# Antibody Fv design against a bacterial DUF3850 domain-containing protein

Target sequence: MMTHNLKTLPVYFNRVWELEKQFEIRKNDRGFQTGDKLRLEEWTEKDGYTQRFIECTVKYVLHGFEGLTDGYVALGIEINSCVS

Starting Fv: VH: DVQLQESGPSLVKPSQTLSLTCSVTGDSVYKGIWSWIRKFPGNRLEYMGYVYINDYTYYNPSLKSRISITRDTSKNQYYLDLNSVTTEDTATYYCANETRGYWGQGTLVTVSA VL: DIVLTQSPATLSVTPGNSVSLSCRASQSVYDNLHWYQQKSHESPRLLIKFATTRMSGIPSRFSGSGSGTDFTLSINSVETEDFGMYFCQQPSTDPRTFGGGTKLEIK

The predicted pose of the binder on its target:
């Protein structure tokens, strides 16, 4: 089980927080696996990290799907906790 | 169809605790953001607070330590307690998952001696 | 707290004409801005979420635009059932805040 820290723009961060967005699409540069932990860290180009984060578990990994850019995966996620 | 319904007293005396219940059908209060929002005379809306995943709660600092929001997933209900009320707490109280468009009917609570 | 300033406070319009309602945030909320309608003796009704996404069942004459700090709710060809209060809300930064509202009334 590994923890992956991921920069997340506020628009997507807030949709995950509201439980509206229950997935992440990321370059598979970390070897994401089911059971891994994600730490979504709110971040902007202008202000950097805001210090808000969401911790979630990867429940599903979609790779090799025709609708994804090569090298990218879609991660089904379940939120475990958050800190604002 | 998701339905929310507030219940509790319509009249509370100053210094007492205002206690309201929100009963939810059609969705579970286990996940999501379950809020209390009030509307003062004069159409001013105030977001009071919410309960979230793993019983995380957020309370508006304007209410300081007077507010408590809790839930009971077995009854699919969540609750508002507002301590030490004054006449300035007279308002229509709504339970809501407002960003998903779910609101109760609202209940007018008058704080009067 | 993020202050949402709605203008005008009251907007008088003849049915059939179009209107725009403004909501300005004291700091950027990106697209995290919702619009509600509230008629007398009713609970708020969510019209537009995330600045531009019209909720199911909301007539197409309602539309939202803007991002950052400046947002607009537009109502094309106002109908008699559209009169009432309109509020914006930012749902992203705690405490979540509402604007002071715009009253849409018949001219």
């Amino acid at each position: 089980m590994m923890t992956h820290n991921l920069k997340t723009l506020p628009v997507y961060f807030n949709r995950v927080w509201e439980l509206e967005k229950q997935f992440e699409i990321r370059k598979n540069d970390r070897g994401f696996q089911t059971g891994d932990k994600l730490r979504l860290e709110e971040w902007t180009e202008k202000d950097g990290y805001t210090q808000r984060f969401i911790e979630c578990t990867v429940k599903y990994v979609l790779h090799g799907f025709e609708g994804l850019t090569d090298g990218y995966v879609a991660l089904g996620i379940e939120i475990n906790s958050c800190v604002s | 169809d998701v339905q929310l319904q507030e219940s509790g007293p319509s009249l509370v005396k100053p210094s007492q605790t205002l206690s309201l219940t929100c009963s939810v059908t059609g969705d579970s209060v286990y996940k999501g953001i379950w809020s209390w929002i009030r509307k003062f005379p004069g159409n001013r809306l105030e977001y009071m607070g919410y309960v979230y995943i793993n019983d995380y709660t957020y309370y508006n600092p304007s209410l300081k330590s007077r507010i408590s929001i809790t839930r009971d997933t077995s009854k699919n209900q969540y609750y508002l307690d507002l301590n030490s009320v004054t006449t300035e707490d007279t308002a229509t109280y709504y339970c809501a998952n407002e960003t998903r468009g779910y609101w109760g009917q609202g209940t007018l609570v008058t704080v009067s001696a | 707290d993020i202050v949402l300033t709605q203008s005008p406070a009251t907007l008088s319009v003849t049915p059939g004409n179009s209107v725009s309602l403004s909501c300005r945030a004291s700091q950027s909320v990106y697209d995290n801005l919702h619009w509600y309608q509230q008629k007398s003796h009713e609970s708020p009704r969510l019209l537009i979420k995330f600045a531009t996404t019209r909720m199911s069942g909301i007539p197409s004459r309602f539309s939202g635009s803007g991002s950052g700090t400046d947002f607009t709710l537009s109502i094309n060809s106002v109908e008699t059932e559209d009169f009432g209060m309109y509020f914006c809300q930012q749902p992203s930064t705690d405490p979540r805040t509402f604007g002071g509202g715009t009253k849409l009334e018949i001219k």

The site combines helical residues (Pro10, Val11, Asn14 to Glu18), strand residues (Glu42, Ile79 to Cys82) and loop residues including Leu19, Glu20, Arg52 and Ser84. H: and L: mark the antibody's heavy and light chains, each numbered sequentially; unprefixed residues are the target's. All structures and binding effects here are computed, and only experiments could confirm them.

Step 1. H:Y56H replaces a CDR-H2 tyrosine that hydrogen-bonds to Ser84, and L:S92Q a CDR-L3 serine that touches Asn14 and makes a backbone hydrogen bond to Arg52. The pair comes out ahead in the prediction and becomes the current lead. H:His56 keeps the Ser84 bond and adds packing on Cys82, while L:Gln92 only grazes Pro10, Glu42 and Arg52. The smaller ring may fit better, but neither replacement is isolated.

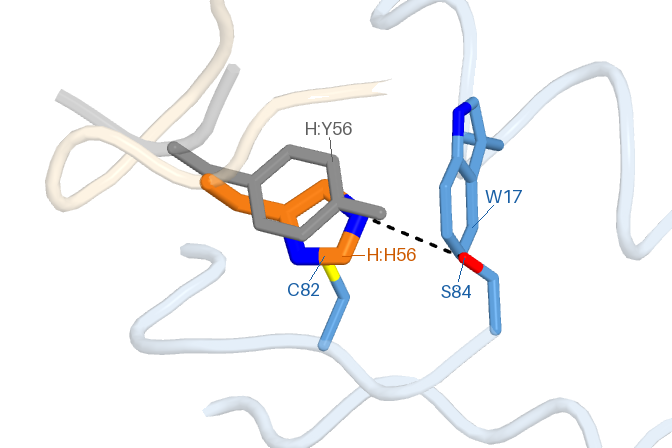
H:Y56H with Trp17, Cys82 and Ser84, showing the old side chain in gray, the new in orange and target residues in blue. The close-ups each come from a single predicted structure, whose polar contacts are dashed; the description keeps to bonds found in a majority of the models.

Step 2. L:Y30I and L:F50L replace two rings, one in CDR-L1 against Pro10 and Val11, the other in CDR-L2 against Arg15 and Glu20. The result is computed to be unfavorable. No reliable binding arrangement emerges; aliphatic side chains may cover these surfaces less well.

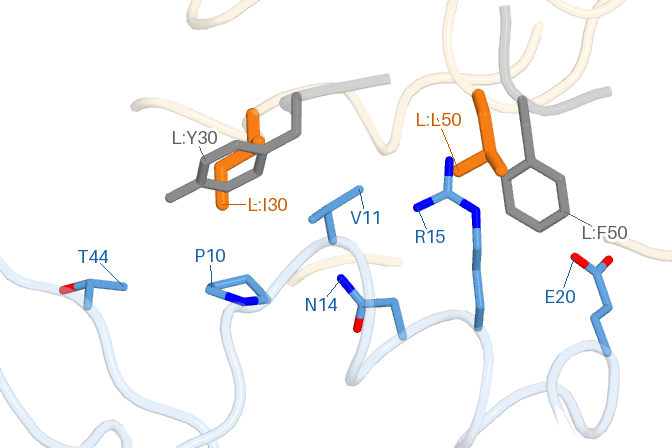
L:Y30I and L:F50L near Pro10, Val11, Arg15 and Glu20.

Step 3. L:N32R replaces a CDR-L1 hydrogen-bond partner of Asn14, while L:D94F changes a CDR-L3 residue without steady target contact. This variant comes out far behind in the prediction. Its placement is uncertain, though a long, positive arginine could crowd Asn14 or repel nearby Arg52.

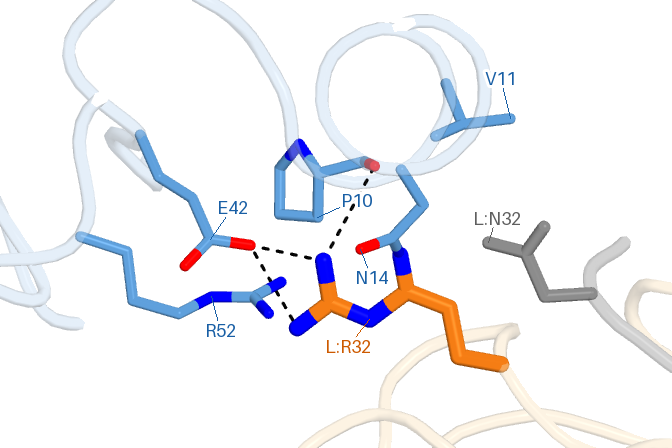
L:N32R with Asn14, Glu42 and Arg52.

Step 4. L:F50L removes the ring lying against Arg15 and Glu20, and L:P91S a CDR-L3 proline that brushes Asn14 and Glu18. The prediction puts the pair behind. With no dependable model of the complex, lost ring packing and a looser loop are both plausible causes.

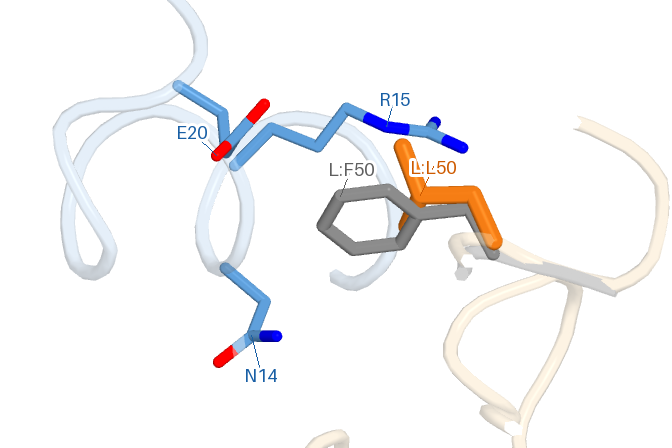
L:F50L overlaid on the earlier complex, with Asn14, Arg15 and Glu20.

Step 5. H:Y50V changes a CDR-H2 residue just reaching Trp17, and L:Q92D one in light contact with Pro10, Glu42 and Arg52. Together they are computed to be strongly unfavorable. The new contacts cannot be established, but aspartate might repel Glu42, and valine might leave a gap.

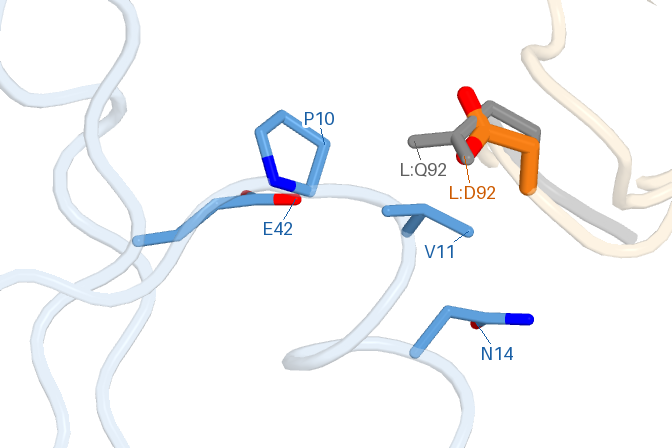
L:Q92D overlaid on the earlier complex, with Pro10, Asn14 and Glu42.

Step 6. H:E98T replaces a CDR-H3 glutamate that has no lasting target contact. It comes out ahead in the prediction and joins the current lead. Threonine makes no steady contact either, so contacts do not explain the gain. Less negative charge on a loop facing Glu18 may help.

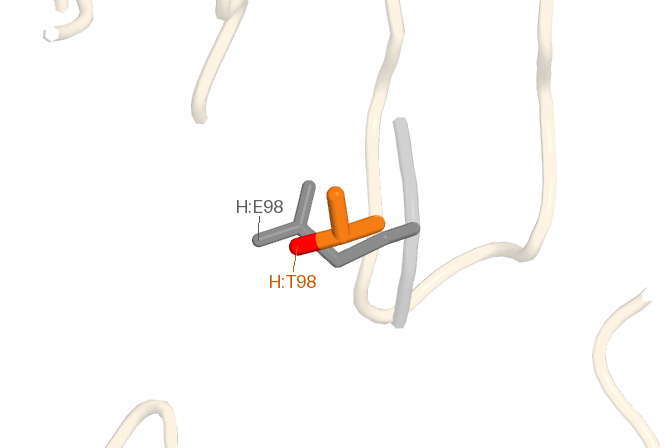
H:E98T, with no target residue close enough to draw.

Step 7. L:Y30L and L:F50L put leucines in place of the rings on Pro10 and Val11 and on Arg15 and Glu20. The design falls far behind in the prediction. It has no well-defined position on the target, again suggesting that at least one ring matters.

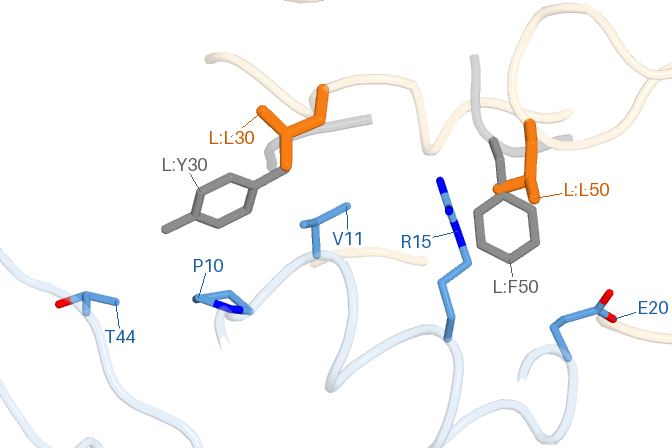
L:Y30L and L:F50L near Pro10, Val11, Arg15 and Glu20.

Step 8. H:G32F adds a ring to a CDR-H1 glycine that skims Leu19. This is computed to be unfavorable. Phenylalanine does pack on Leu19, so the loop may need glycine's compactness or backbone freedom more than extra contact.

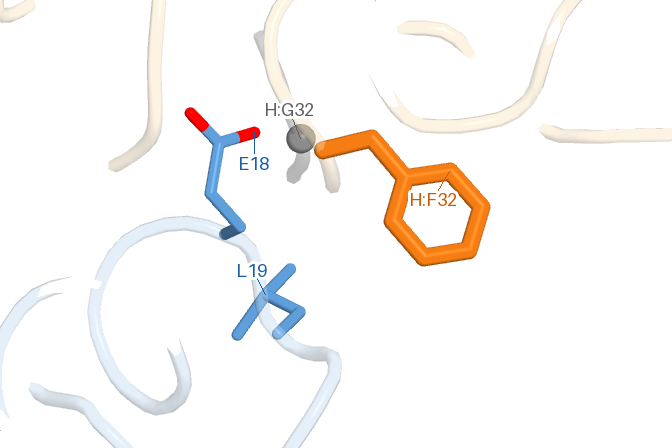
H:G32F with Glu18 and Leu19.

Step 9. H:I33P replaces a CDR-H1 isoleucine resting on Glu18, and H:Y58H a CDR-H2 tyrosine without steady contact. The prediction is essentially unchanged, and neither is kept. Proline still meets Glu18, apparently substituting adequately, while histidine stays unengaged. Added packing of H:Lys31 on Leu19 and H:Ile53 on Asn80 and Ser81 brings no net benefit.

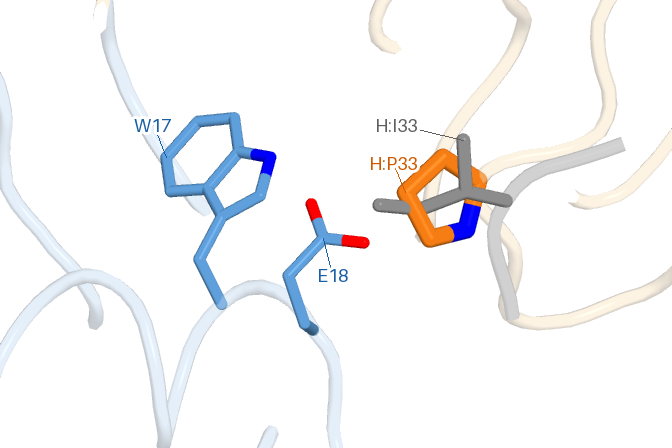
H:I33P with Trp17 and Glu18.

Step 10. L:Y30F removes the hydroxyl from the ring on Pro10 and Val11, and L:N32S shortens a residue that packs against and hydrogen-bonds to Asn14. The pair is computed to be about neutral and is not retained. Phenylalanine still covers Pro10, serine keeps the hydrogen bond, and L:Gln92 gains packing on Asn14, which probably preserves the essentials.

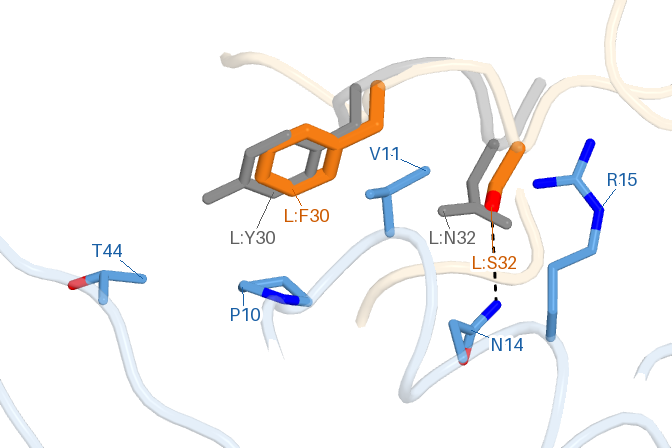
L:Y30F and L:N32S with Pro10, Val11 and Asn14.

Step 11. H:Y52F changes a CDR-H2 tyrosine that packs on Trp17 and Cys82 and hydrogen-bonds to the Trp17 backbone. L:P91L replaces a proline whose backbone bonds to Asn14. The variant comes out behind in the prediction. Leucine keeps that bond and reaches Glu18, and H:Ile33 and H:Ile53 gain packing. Phenylalanine retains both packing partners but loses its hydrogen bond, a likely cost.

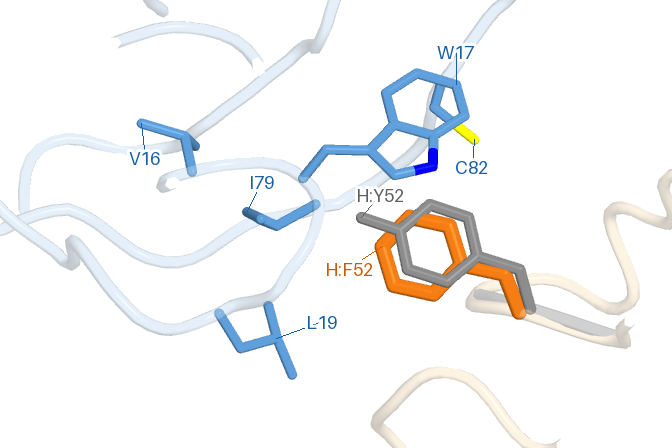
H:Y52F with Trp17, Ile79 and Cys82.

Step 12. H:Y52D replaces the same tyrosine on Trp17 and Cys82, and H:I53M its neighbor on Ile79. The computed effect is strongly unfavorable. No trustworthy complex results; a short, charged aspartate probably suits this nonpolar patch poorly.

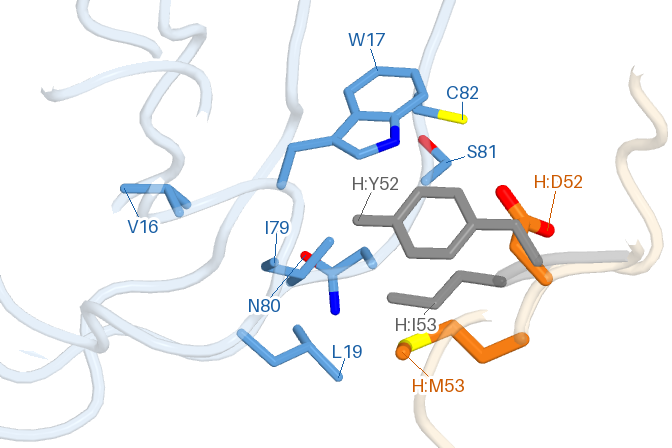
H:Y52D and H:I53M overlaid on the earlier complex, with Trp17, Ile79 and Cys82.

Step 13. H:Y52W enlarges the ring on Trp17 and Cys82, while H:I53V trims the side chain on Ile79. These come out behind in the prediction. Both pack more widely, tryptophan adding Ile79 and valine adding Ser81 and Cys82, but the bond to the Trp17 backbone disappears. Extra packing seemingly cannot replace it.

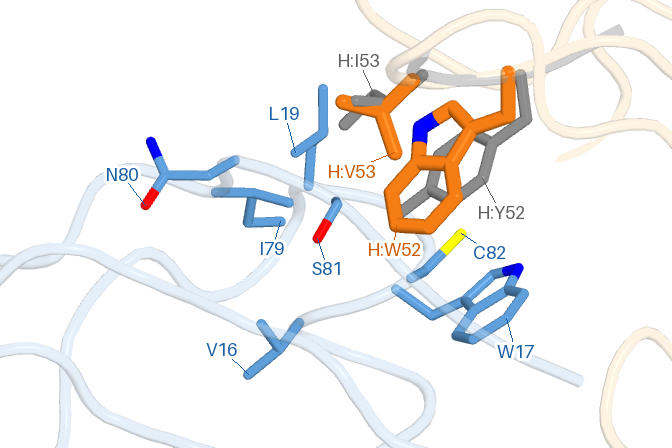
H:Y52W and H:I53V with Trp17, Ile79, Ser81 and Cys82.

Step 14. H:Y52F removes the hydroxyl bonded to Trp17, and L:Q92S reverts a residue whose backbone now bonds to Arg52. The combination is computed to be unfavorable. Phenylalanine keeps its packing and serine only brushes Asn14 and Arg52. Either lost bond could contribute, though the missing hydroxyl fits the preceding steps.

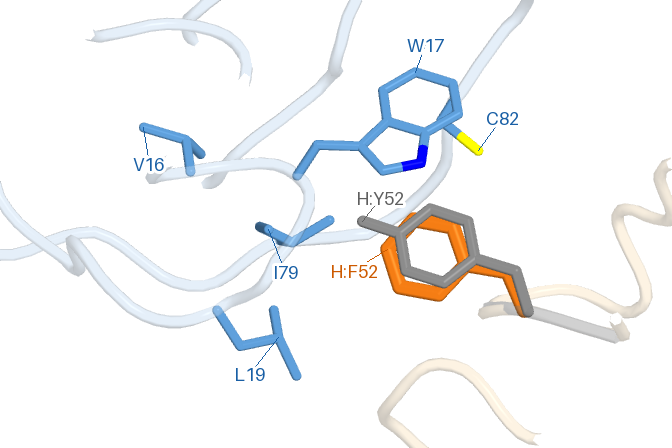
H:Y52F with Val16, Trp17 and Cys82.

Step 15. H:I33P replaces the isoleucine on Glu18, and L:N32A the asparagine bonded to Asn14. The pair comes out ahead in the prediction and enters the current lead. Proline keeps the Glu18 contact, while alanine hardly reaches Asn14. H:Lys31 gains Leu19, and H:Tyr50 packs on Trp17 and bonds to Ser84. H:Thr99 and H:Arg100 lose Glu20, and L:Tyr30 loses Val11. Smaller residues may let the Fv settle differently, but the credit cannot be divided.

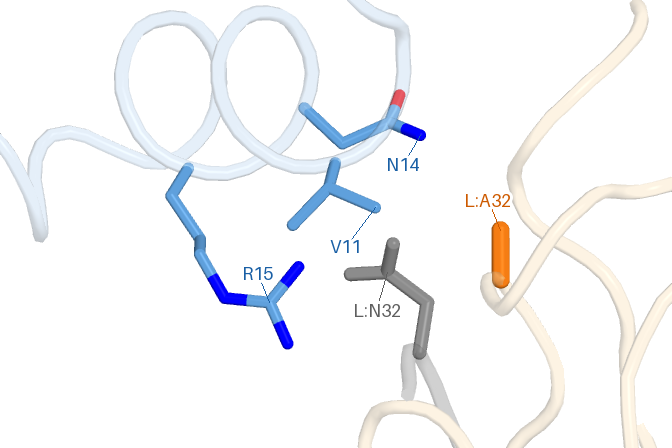
L:N32A with Val11, Asn14 and Arg15.

Step 16. H:G32Q replaces the glycine beside Leu19, and L:Y30N a tyrosine that now packs on Pro10 and Thr44 and hydrogen-bonds to Asp47. The prediction places this far behind. Glutamine packs on Leu19, but asparagine retains only Pro10. Although H:Lys31 gains a salt bridge to Glu78 and L:Asp31 reaches Val11, H:Tyr50 loses Trp17 and Ser84, and L:Phe50 loses Asn14. Both lost ring coverage and a disturbed CDR-H1 may contribute.

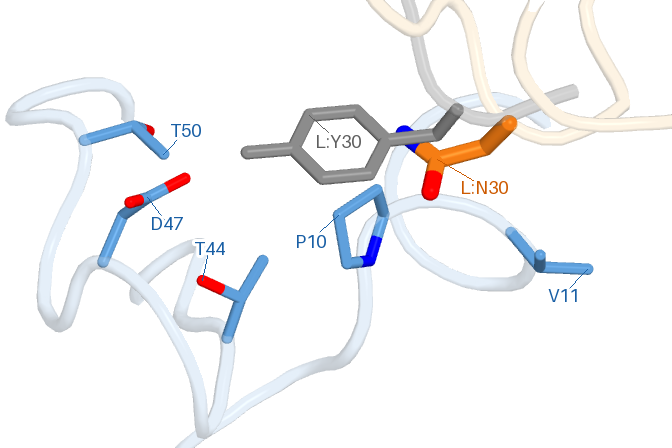
L:Y30N with Pro10, Thr44 and Asp47.

Step 17. H:Y58H alone replaces the tyrosine that lacks steady target contact. It comes out about level in the prediction and is not adopted. Histidine is equally unengaged, which probably explains the indifference.

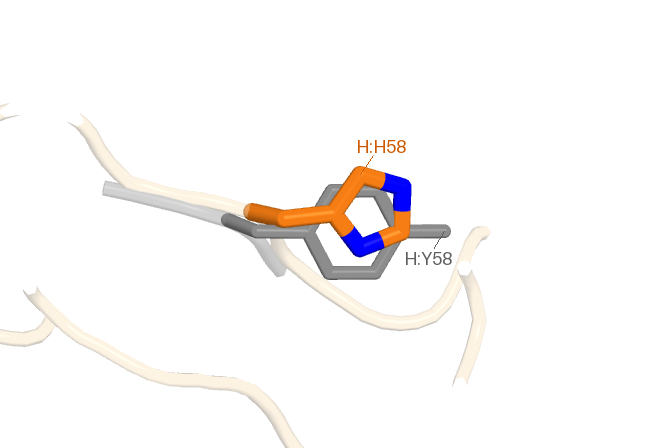
H:Y58H, with no target residue within drawing range.

The best design is that of step 15, carrying H:I33P, H:Y56H, H:E98T, L:N32A and L:S92Q. It comes out far ahead of the start in the prediction, with a confidently modelled interface.

Final Fv: VH: DVQLQESGPSLVKPSQTLSLTCSVTGDSVYKGPWSWIRKFPGNRLEYMGYVYINDHTYYNPSLKSRISITRDTSKNQYYLDLNSVTTEDTATYYCANTTRGYWGQGTLVTVSA VL: DIVLTQSPATLSVTPGNSVSLSCRASQSVYDALHWYQQKSHESPRLLIKFATTRMSGIPSRFSGSGSGTDFTLSINSVETEDFGMYFCQQPQTDPRTFGGGTKLEIK

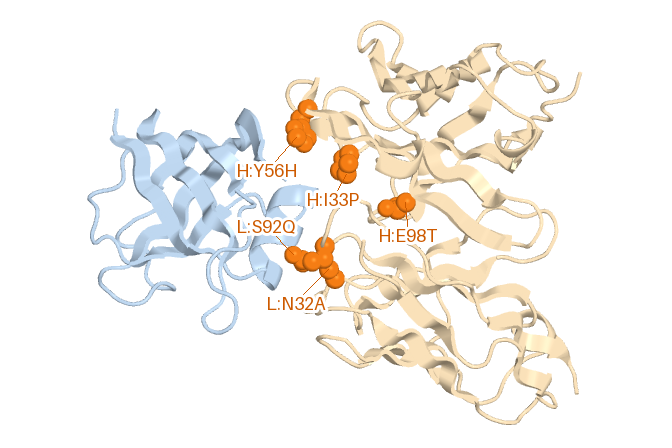
The final complex, with the target in pale blue, the Fv in pale orange and changed side chains as orange spheres.

Against this target, the predictions favor H:Tyr52, whose ring covers Trp17 and Cys82 while its hydroxyl bonds to the Trp17 backbone. Beside it, H:Ile53 packs on Leu19 and Ile79, and H:Tyr50 and H:His56 combine ring packing with bonds to Ser84. Aromatic side chains also appear preferred at L:30, over Pro10, and L:50, over Asn14 and Arg15, although both were only changed alongside other positions.

The modelled interface pairs opposite charges, untested by replacement: L:Asp31 with Arg15, L:Lys49 with Glu20, and L:Arg96 with Glu18. H:Thr99 and H:Arg100 also hydrogen-bond to Glu18, and L:Gln92 bonds to Asn14, Glu42 and Arg52. Around these contacts, the predictions favor glycine at H:32, a small residue at L:32 and threonine over glutamate at H:98, and they accept proline at H:33. They argue against enlarging H:32, giving up the H:52 hydroxyl or removing the light-chain rings, and more tentatively against arginine at L:32 or aspartate at L:92.